# Substitutions in a minibinder against bacterial amidophosphoribosyltransferase

The target was a bacterial amidophosphoribosyltransferase.

Target sequence: MKVNPKAITGNWDKGFALDKHTLSSVYLGDDDNGHPQFDTTRTEIGEALFQLKYREGWGNIASLGSAMANGAKAAFAKIDLIVPMPASTVRARQPVTELAIEVARQLGRPVDLGLLQKGSTPQLKNLNTREEKDAVLAGVFSIHDAGMSAGPSDILLVDDLIHTGASLHAACAALRKSGKVGRIYVAAISWR

Starting minibinder: QYFFDLKASAEKAVAIVREIRRKNPGFKEEADKLLNVMGIYYNEGEYDEIDQLLPEVKKILGQ

Backbone model:
């Protein structure tokens, strides 16, 4: 699978995304029903992620997980525990959870699906400033580290798509509250 | 219901930029760039991102 990794920066120790998500999108006008039409081109990584998230492309977990695991091996010296970013919506299958499980399998490391949970409502997001949004997001994540070893454990935090990094920043800030968390690394499938 | 409401709102936002582009040739390049960004979000089903662009549209184009 073709990748073009980019370092992503934030309050984590190191991070990367495998490739850009979208190469271009061009407005083509409306269809006969008045709906807008766009010609969108994605990278191979971006298209595989789109199919996984929105088109039942669960077969892409193996290839995306392998690409992320290989990137993590190349970028990070030691990973003790894989942690998925929690989903914003309830679904029967969660793409990021399944990606994290596959990455953990490929790296031969445990995954902790309960360490980082998302609980607070985003309705205060009617505020328009990024600083206000960042402050609200800092309270959205909770840490449940009772099952972790005394540590510290170096974490690989797994996400699908990074745009502003606000959710990753908030999740990282929450993880740092635990004395059982060591270094925090981030891997995303794509960036926008 | 949730996706229907957001999708309709996003489609209205696209229509606004299209009309501004048509009526204001001097803003064609800026309107085209906004339409392209809207398309990135629209084809991902990220309709709330499109609605968040409306204040920027109104600011730039004097609406």
């Amino acid at each position: 699978m073709k990748v073009n990794p980019k370092a992503i920066t934030g309050n984590w120790d190191k991070g990367f995304a495998l490739d850009k998500h979208t190469l271009s999108s061009v407005y083509l006008g409306d269809d006969d029903n008045g709906h807008p039409q766009f010609d969108t081109t994605r990278t191979e990584i971006g298209e595989a992620l789109f199919q996984l998230k929105y088109r039942e492309g669960w077969g892409n977990i193996a290839s995306l997980g392998s690409a992320m695991a290989n990137g993590a091996k190349a970028a990070f010296a030691k990973i003790d525990l894989i942690v998925p970013m929690p989903a914003s919506t309830v679904r029967a299958r969660q793409p990021v959870t399944e990606l994290a499980i596959e990455v953990a399998r490929q790296l031969g490391r445990p995954v902790d699906l309960g360490l980082l949970q998302k609980g607070s409502t985003p309705q205060l997001k009617n505020l328009n400033t990024r600083e206000e949004k960042d402050a609200v997001l800092a309270g959205v994540f909770s840490i449940h580290d009772a099952g972790m070893s005394a540590g510290p454990s170096d974490i690989l935090l797994v996400d699908d798509l990074i745009h502003t990094g606000a959710s990753l920043h908030a999740a990282c800030a929450a993880l740092r509250k635990s004395g059982k968390v060591g270094r925090i690394y981030v891997a995303a499938i794509s960036w926008r | 219901q949730y996706f229907f409401d957001l999708k309709a709102s996003a489609e209205k936002a696209v229509a606004i930029v299209r009309e501004i582009r048509r009526k204001n040739p001097g803003f064609k390049e800026e309107a085209d760039k906004l339409l392209n960004v809207m398309g990135i979000y629209y084809n991902e089903g990220e309709y709330d991102e499109i609605d968040q662009l409306l204040p920027e549209v109104k600011k730039i184009l004097g609406q």

All structures and binding effects described here were computed, not measured.

## E44R/E46V

The mutant E44R/E46V came out far behind the starting design in the prediction. Binder Glu44, on helix 2, had formed a salt bridge with target Arg42, hydrogen-bonded to His21 and packed against Phe50. Glu46, in the following loop, had paired with target Arg192. The mutant could not be placed reliably, plausibly because it removed both acids and brought a positive charge to an arginine-bearing surface.

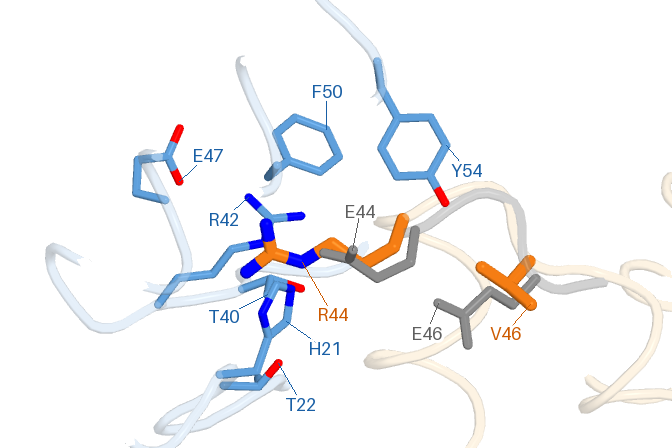
E44R/E46V overlaid on the earlier pose near target His21, Arg42 and Phe50, with old side chains gray, new ones orange and target residues blue. These views use one predicted model apiece and draw its polar contacts as dashes; the text counts only contacts that most of the models share.

## E30T

E30T was predicted to strengthen binding and became the working design. Neither glutamate nor threonine at this helix 2 position made steady contact with the target. Binder Asn36 gained packing against target Val26, but the contacts did not clearly explain the improvement.

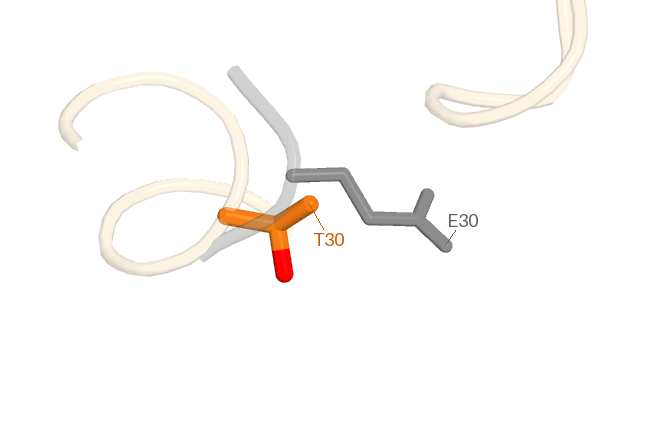
E30T, with no target residue close enough to be drawn.

## I40E

The I40E mutant was predicted to bind more weakly and was set aside. Ile40, on binder helix 2, had packed against target Thr22 and Arg192. Glutamate kept the Thr22 contact, formed a salt bridge with Arg192 and hydrogen-bonded through its backbone to Ser25. Elsewhere, binder Gln52 gained a hydrogen bond to target Lys133, while binder Asn36 lost its contacts with Val26 and the Tyr27 backbone. The new charge pair apparently did not repay the lost packing.

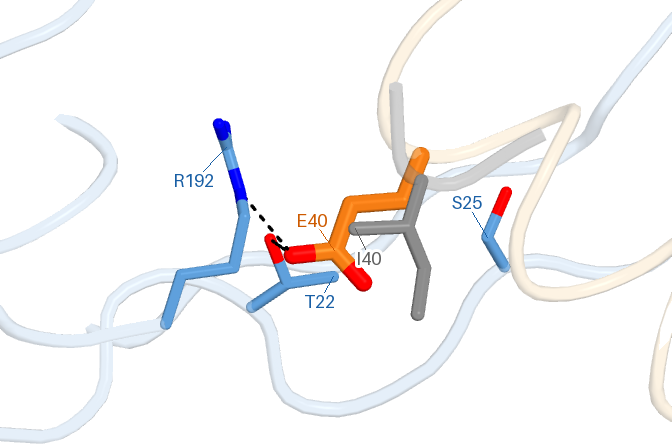
I40E beside target Thr22, Ser25 and Arg192.

## E44D

E44D also fell behind the working design in the prediction. Aspartate formed salt bridges with target Arg42 and Arg192, but gave up glutamate's hydrogen bond to His21, its packing on Phe50 and its backbone hydrogen bond to Tyr54. The charge was unchanged and the side chain only a methylene shorter, suggesting that this site needed reach as well as an acid.

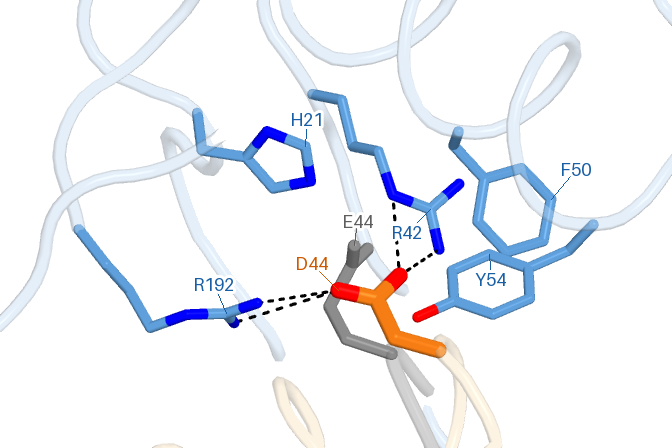
E44D among target His21, Arg42, Phe50, Tyr54 and Arg192.

## V14W/N36Q

V14W/N36Q was predicted to weaken binding greatly, and no dependable complex emerged. Val14, on binder helix 1, had rested against target Pro36 and Phe38. Binder Asn36 had lain along the target strand at Ser25 and Val26, hydrogen-bonding to the Tyr27 backbone. Both replacements were larger, so crowding was a possible cause, though neither was tested alone.

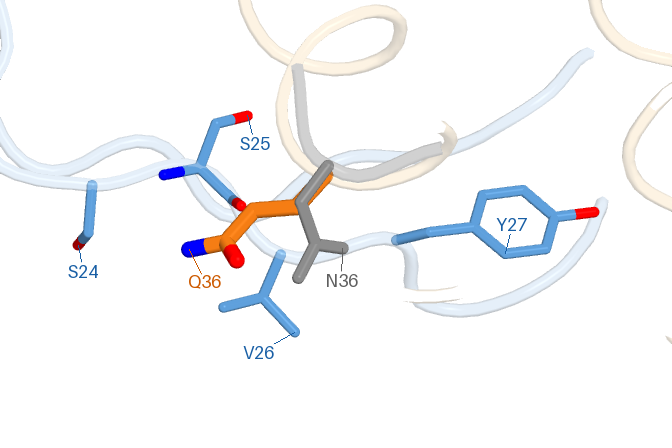
N36Q overlaid on the earlier pose beside target Ser24, Ser25, Val26 and Tyr27.

## Y2M/N43L

The prediction put Y2M/N43L far behind. On helix 1, Tyr2 had made no steady contact, and methionine only grazed target Lys125. On helix 2, Asn43 had hydrogen-bonded to target Thr40 and the backbone of Phe38. Leucine packed against both residues but had no polar side-chain group to replace those bonds. That loss was the likelier cause, although the effects were not separated and contacts also shifted at binder Val14 and Asn36.

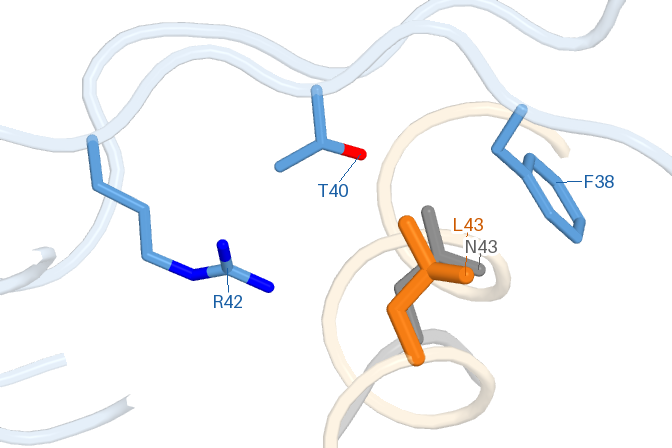
N43L beside target Phe38, Thr40 and Arg42.

## Y41F/Y42I

Y41F/Y42I was predicted to bind far more weakly. These helix 2 tyrosines had served different target patches, Tyr41 packing against His163 and Arg192, and Tyr42 against Pro36 and Phe38. The mutant lacked a hydroxyl at 41 and the whole phenol ring at 42, and its binding geometry was uncertain. Either change could have been responsible.

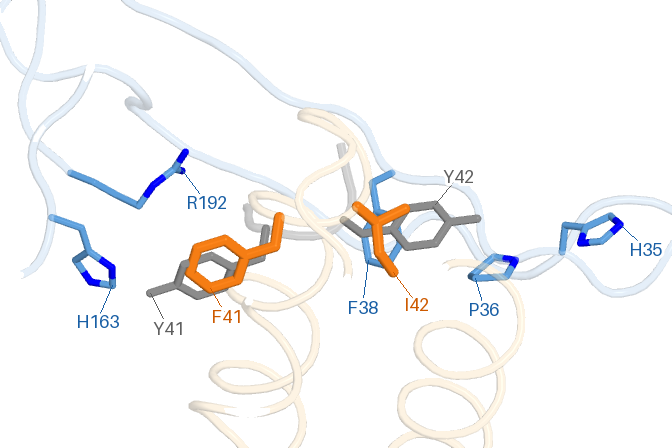
Y41F/Y42I with target His35, Pro36, Phe38, His163 and Arg192.

## G39A

G39A alone was predicted to weaken binding sharply, leaving no credible pose. Gly39, on binder helix 2, had only brushed target Ser25, Phe38 and Thr40. Alanine adds just a methyl group and normally favors a helix, so the result suggested that the helix lay too close to the target strands to admit a side chain.

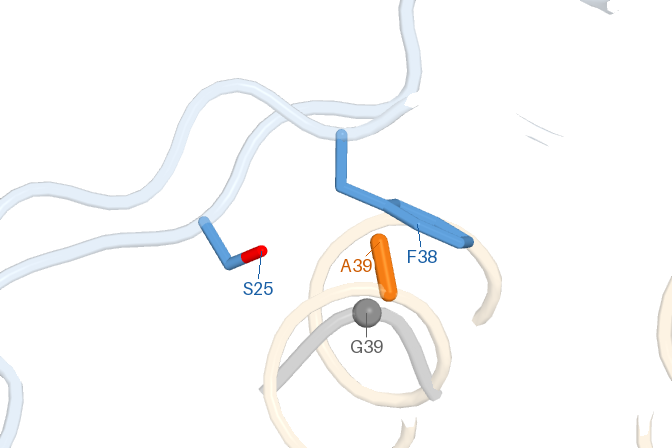
G39A overlaid on the earlier pose near target Ser25 and Phe38.

## I40E/G45F

I40E/G45F came out ahead in the prediction and became the working design, retaining Thr30. Binder Glu40 again packed against target Thr22 and paired with Arg192, and binder Asn36 again lost its Val26 and Tyr27 contacts. Gly45, in the loop after helix 2, had made no steady contact, whereas phenylalanine packed against target Phe50 and Tyr54. Since I40E alone had been unfavorable on the same background, the gain most likely came from covering this aromatic patch.

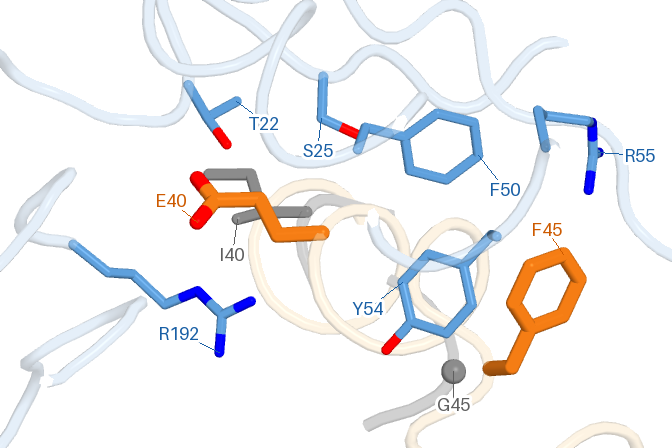
I40E/G45F with target Thr22, Ser25, Phe50, Tyr54, Arg55 and Arg192.

## E40N/Y42L

The E40N/Y42L mutant trailed the working design by a wide margin in the prediction and could not be positioned with confidence. Asparagine removed the charge with which binder Glu40 had engaged target Arg192, and leucine replaced the ring that had lain on target Pro36 and Phe38. This second poor result with an aliphatic residue at 42 hinted that the ring mattered, but both mutants carried another substitution.

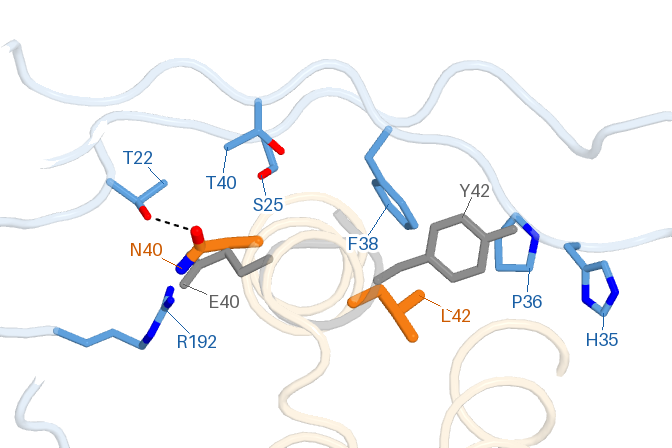
E40N/Y42L with target Thr22, Ser25, Pro36, Phe38 and Arg192.

## F4D

F4D left predicted binding essentially unchanged and was not kept. Neither residue at this helix 1 position touched the target steadily, consistent with its tolerance of so different a side chain. A salt bridge appeared between binder Asp51 and target Lys125 without evident benefit.

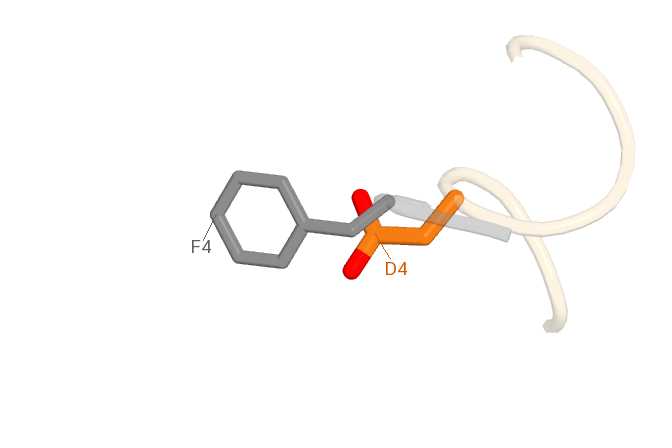
F4D, with no target residue near enough to be shown.

## R22D/E40S

R22D/E40S was predicted to bind more tightly, and both substitutions joined Thr30 and Phe45 in the working design. Binder position 22, on helix 1, made no steady contact before or after. Ser40 kept the packing on target Thr22, exchanged the Arg192 salt bridge for a hydrogen bond, and bonded through its backbone to Ser25 and Arg192. Binder Asn36 also gained packing on target Ser24. The small serine may have let the helix settle against the target, although R22D could have contributed indirectly.

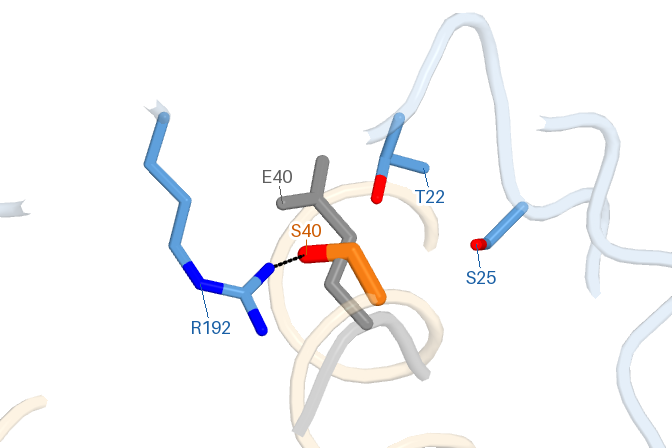
E40S beside target Thr22, Ser25 and Arg192.

## N43Q

N43Q was predicted to weaken binding severely, with no trustworthy arrangement of the complex. Binder Asn43 had hydrogen-bonded to target Thr40 and the Phe38 backbone, and through its own backbone to Arg42. Glutamine offered the same amide on a longer stem. Taken with the leucine mutant, this suggested that the site required a polar group at just the distance asparagine provided.

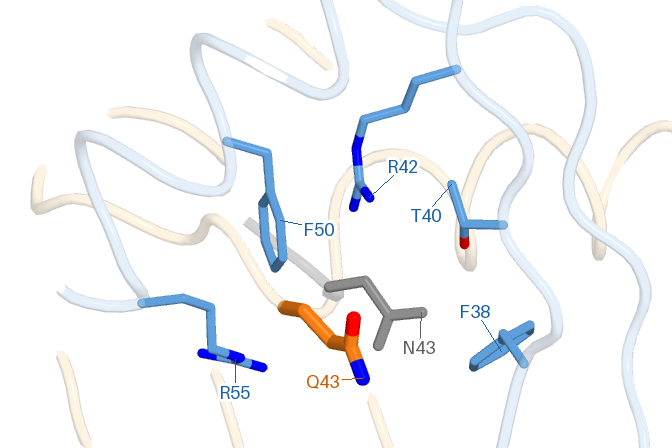
N43Q near target Phe38, Thr40, Arg42, Phe50 and Arg55.

## N36Y/Y41G

N36Y/Y41G came out far behind in the prediction, again without a well-defined pose. Binder Asn36 had packed against target Ser24 and Ser25 and bonded to the Ser25 backbone. Tyr41 had packed against target His163 and Arg192 and hydrogen-bonded to His163. Tyrosine at 36 may have crowded the strand, while glycine at 41 removed the side chain and could have loosened the helix. Their shares were unresolved.

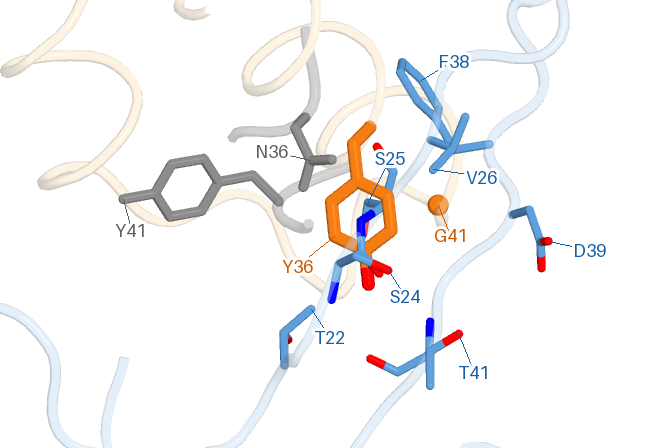
N36Y/Y41G overlaid on the earlier pose near target Thr22, Ser24, Ser25, Val26 and Phe38.

## S40Y

The S40Y mutant was predicted to bind more weakly and was not adopted. Tyrosine packed against target Thr22, Ser24 and Ser25, but lost the hydrogen bonds that Ser40 had made to Ser25 and Arg192. Binder Val14 and Asn36 gained contacts with target Tyr27, while binder Arg21, Asn36 and Glu44 lost packing on Tyr27, Ser24 and His21, respectively. The bulky ring appeared to shift the fit, offering more surface at the expense of polar contacts.

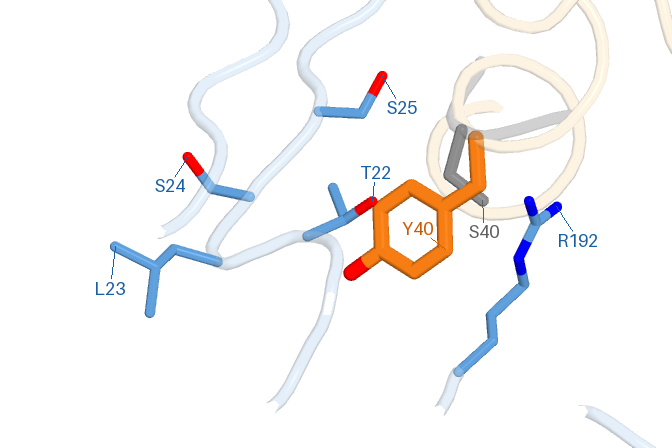
S40Y beside target Thr22, Leu23, Ser24, Ser25 and Arg192.

## The final design

The best design carried R22D/E30T/I40S/G45F relative to the start. It was predicted to bind far more tightly, with a confidently modelled interface.

Final sequence: QYFFDLKASAEKAVAIVREIRDKNPGFKETADKLLNVMGSYYNEFEYDEIDQLLPEVKKILGQ

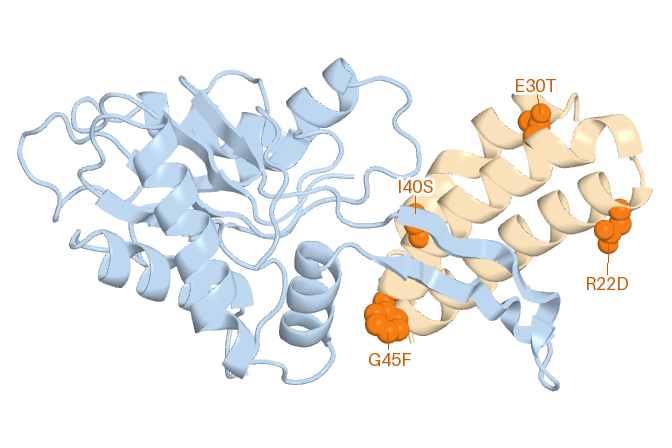
The final complex, with the target pale blue, the binder pale orange and the side chains that differ from the start as orange spheres.

## What the predictions favored

Binder helix 2 and the following loop carried most of the interface. The clearest preferences were glycine at 39, close to the target strands; asparagine at 43, bonding to target Phe38 and Thr40; and glutamate at 44, spanning target His21, Arg42 and Phe50. Phenylalanine at 45 was favored over glycine for covering target Phe50 and Tyr54. At 40, the best design had a small, hydrogen-bonding serine beside target Thr22 and Arg192.

Paired substitutions gave less certain support for keeping binder Asn36 along target Ser24 and Ser25, Tyr41 against His163 and Arg192, Val14 and Tyr42 against Pro36 and Phe38, and Glu46 opposite Arg192.

The predictions disfavored even a methyl group at 39, a bulky ring or glutamate at 40, a longer amide at 43 and a shorter acid at 44. Added salt bridges did not reliably help, and the fit of each side chain appeared to matter more than charge pairing alone.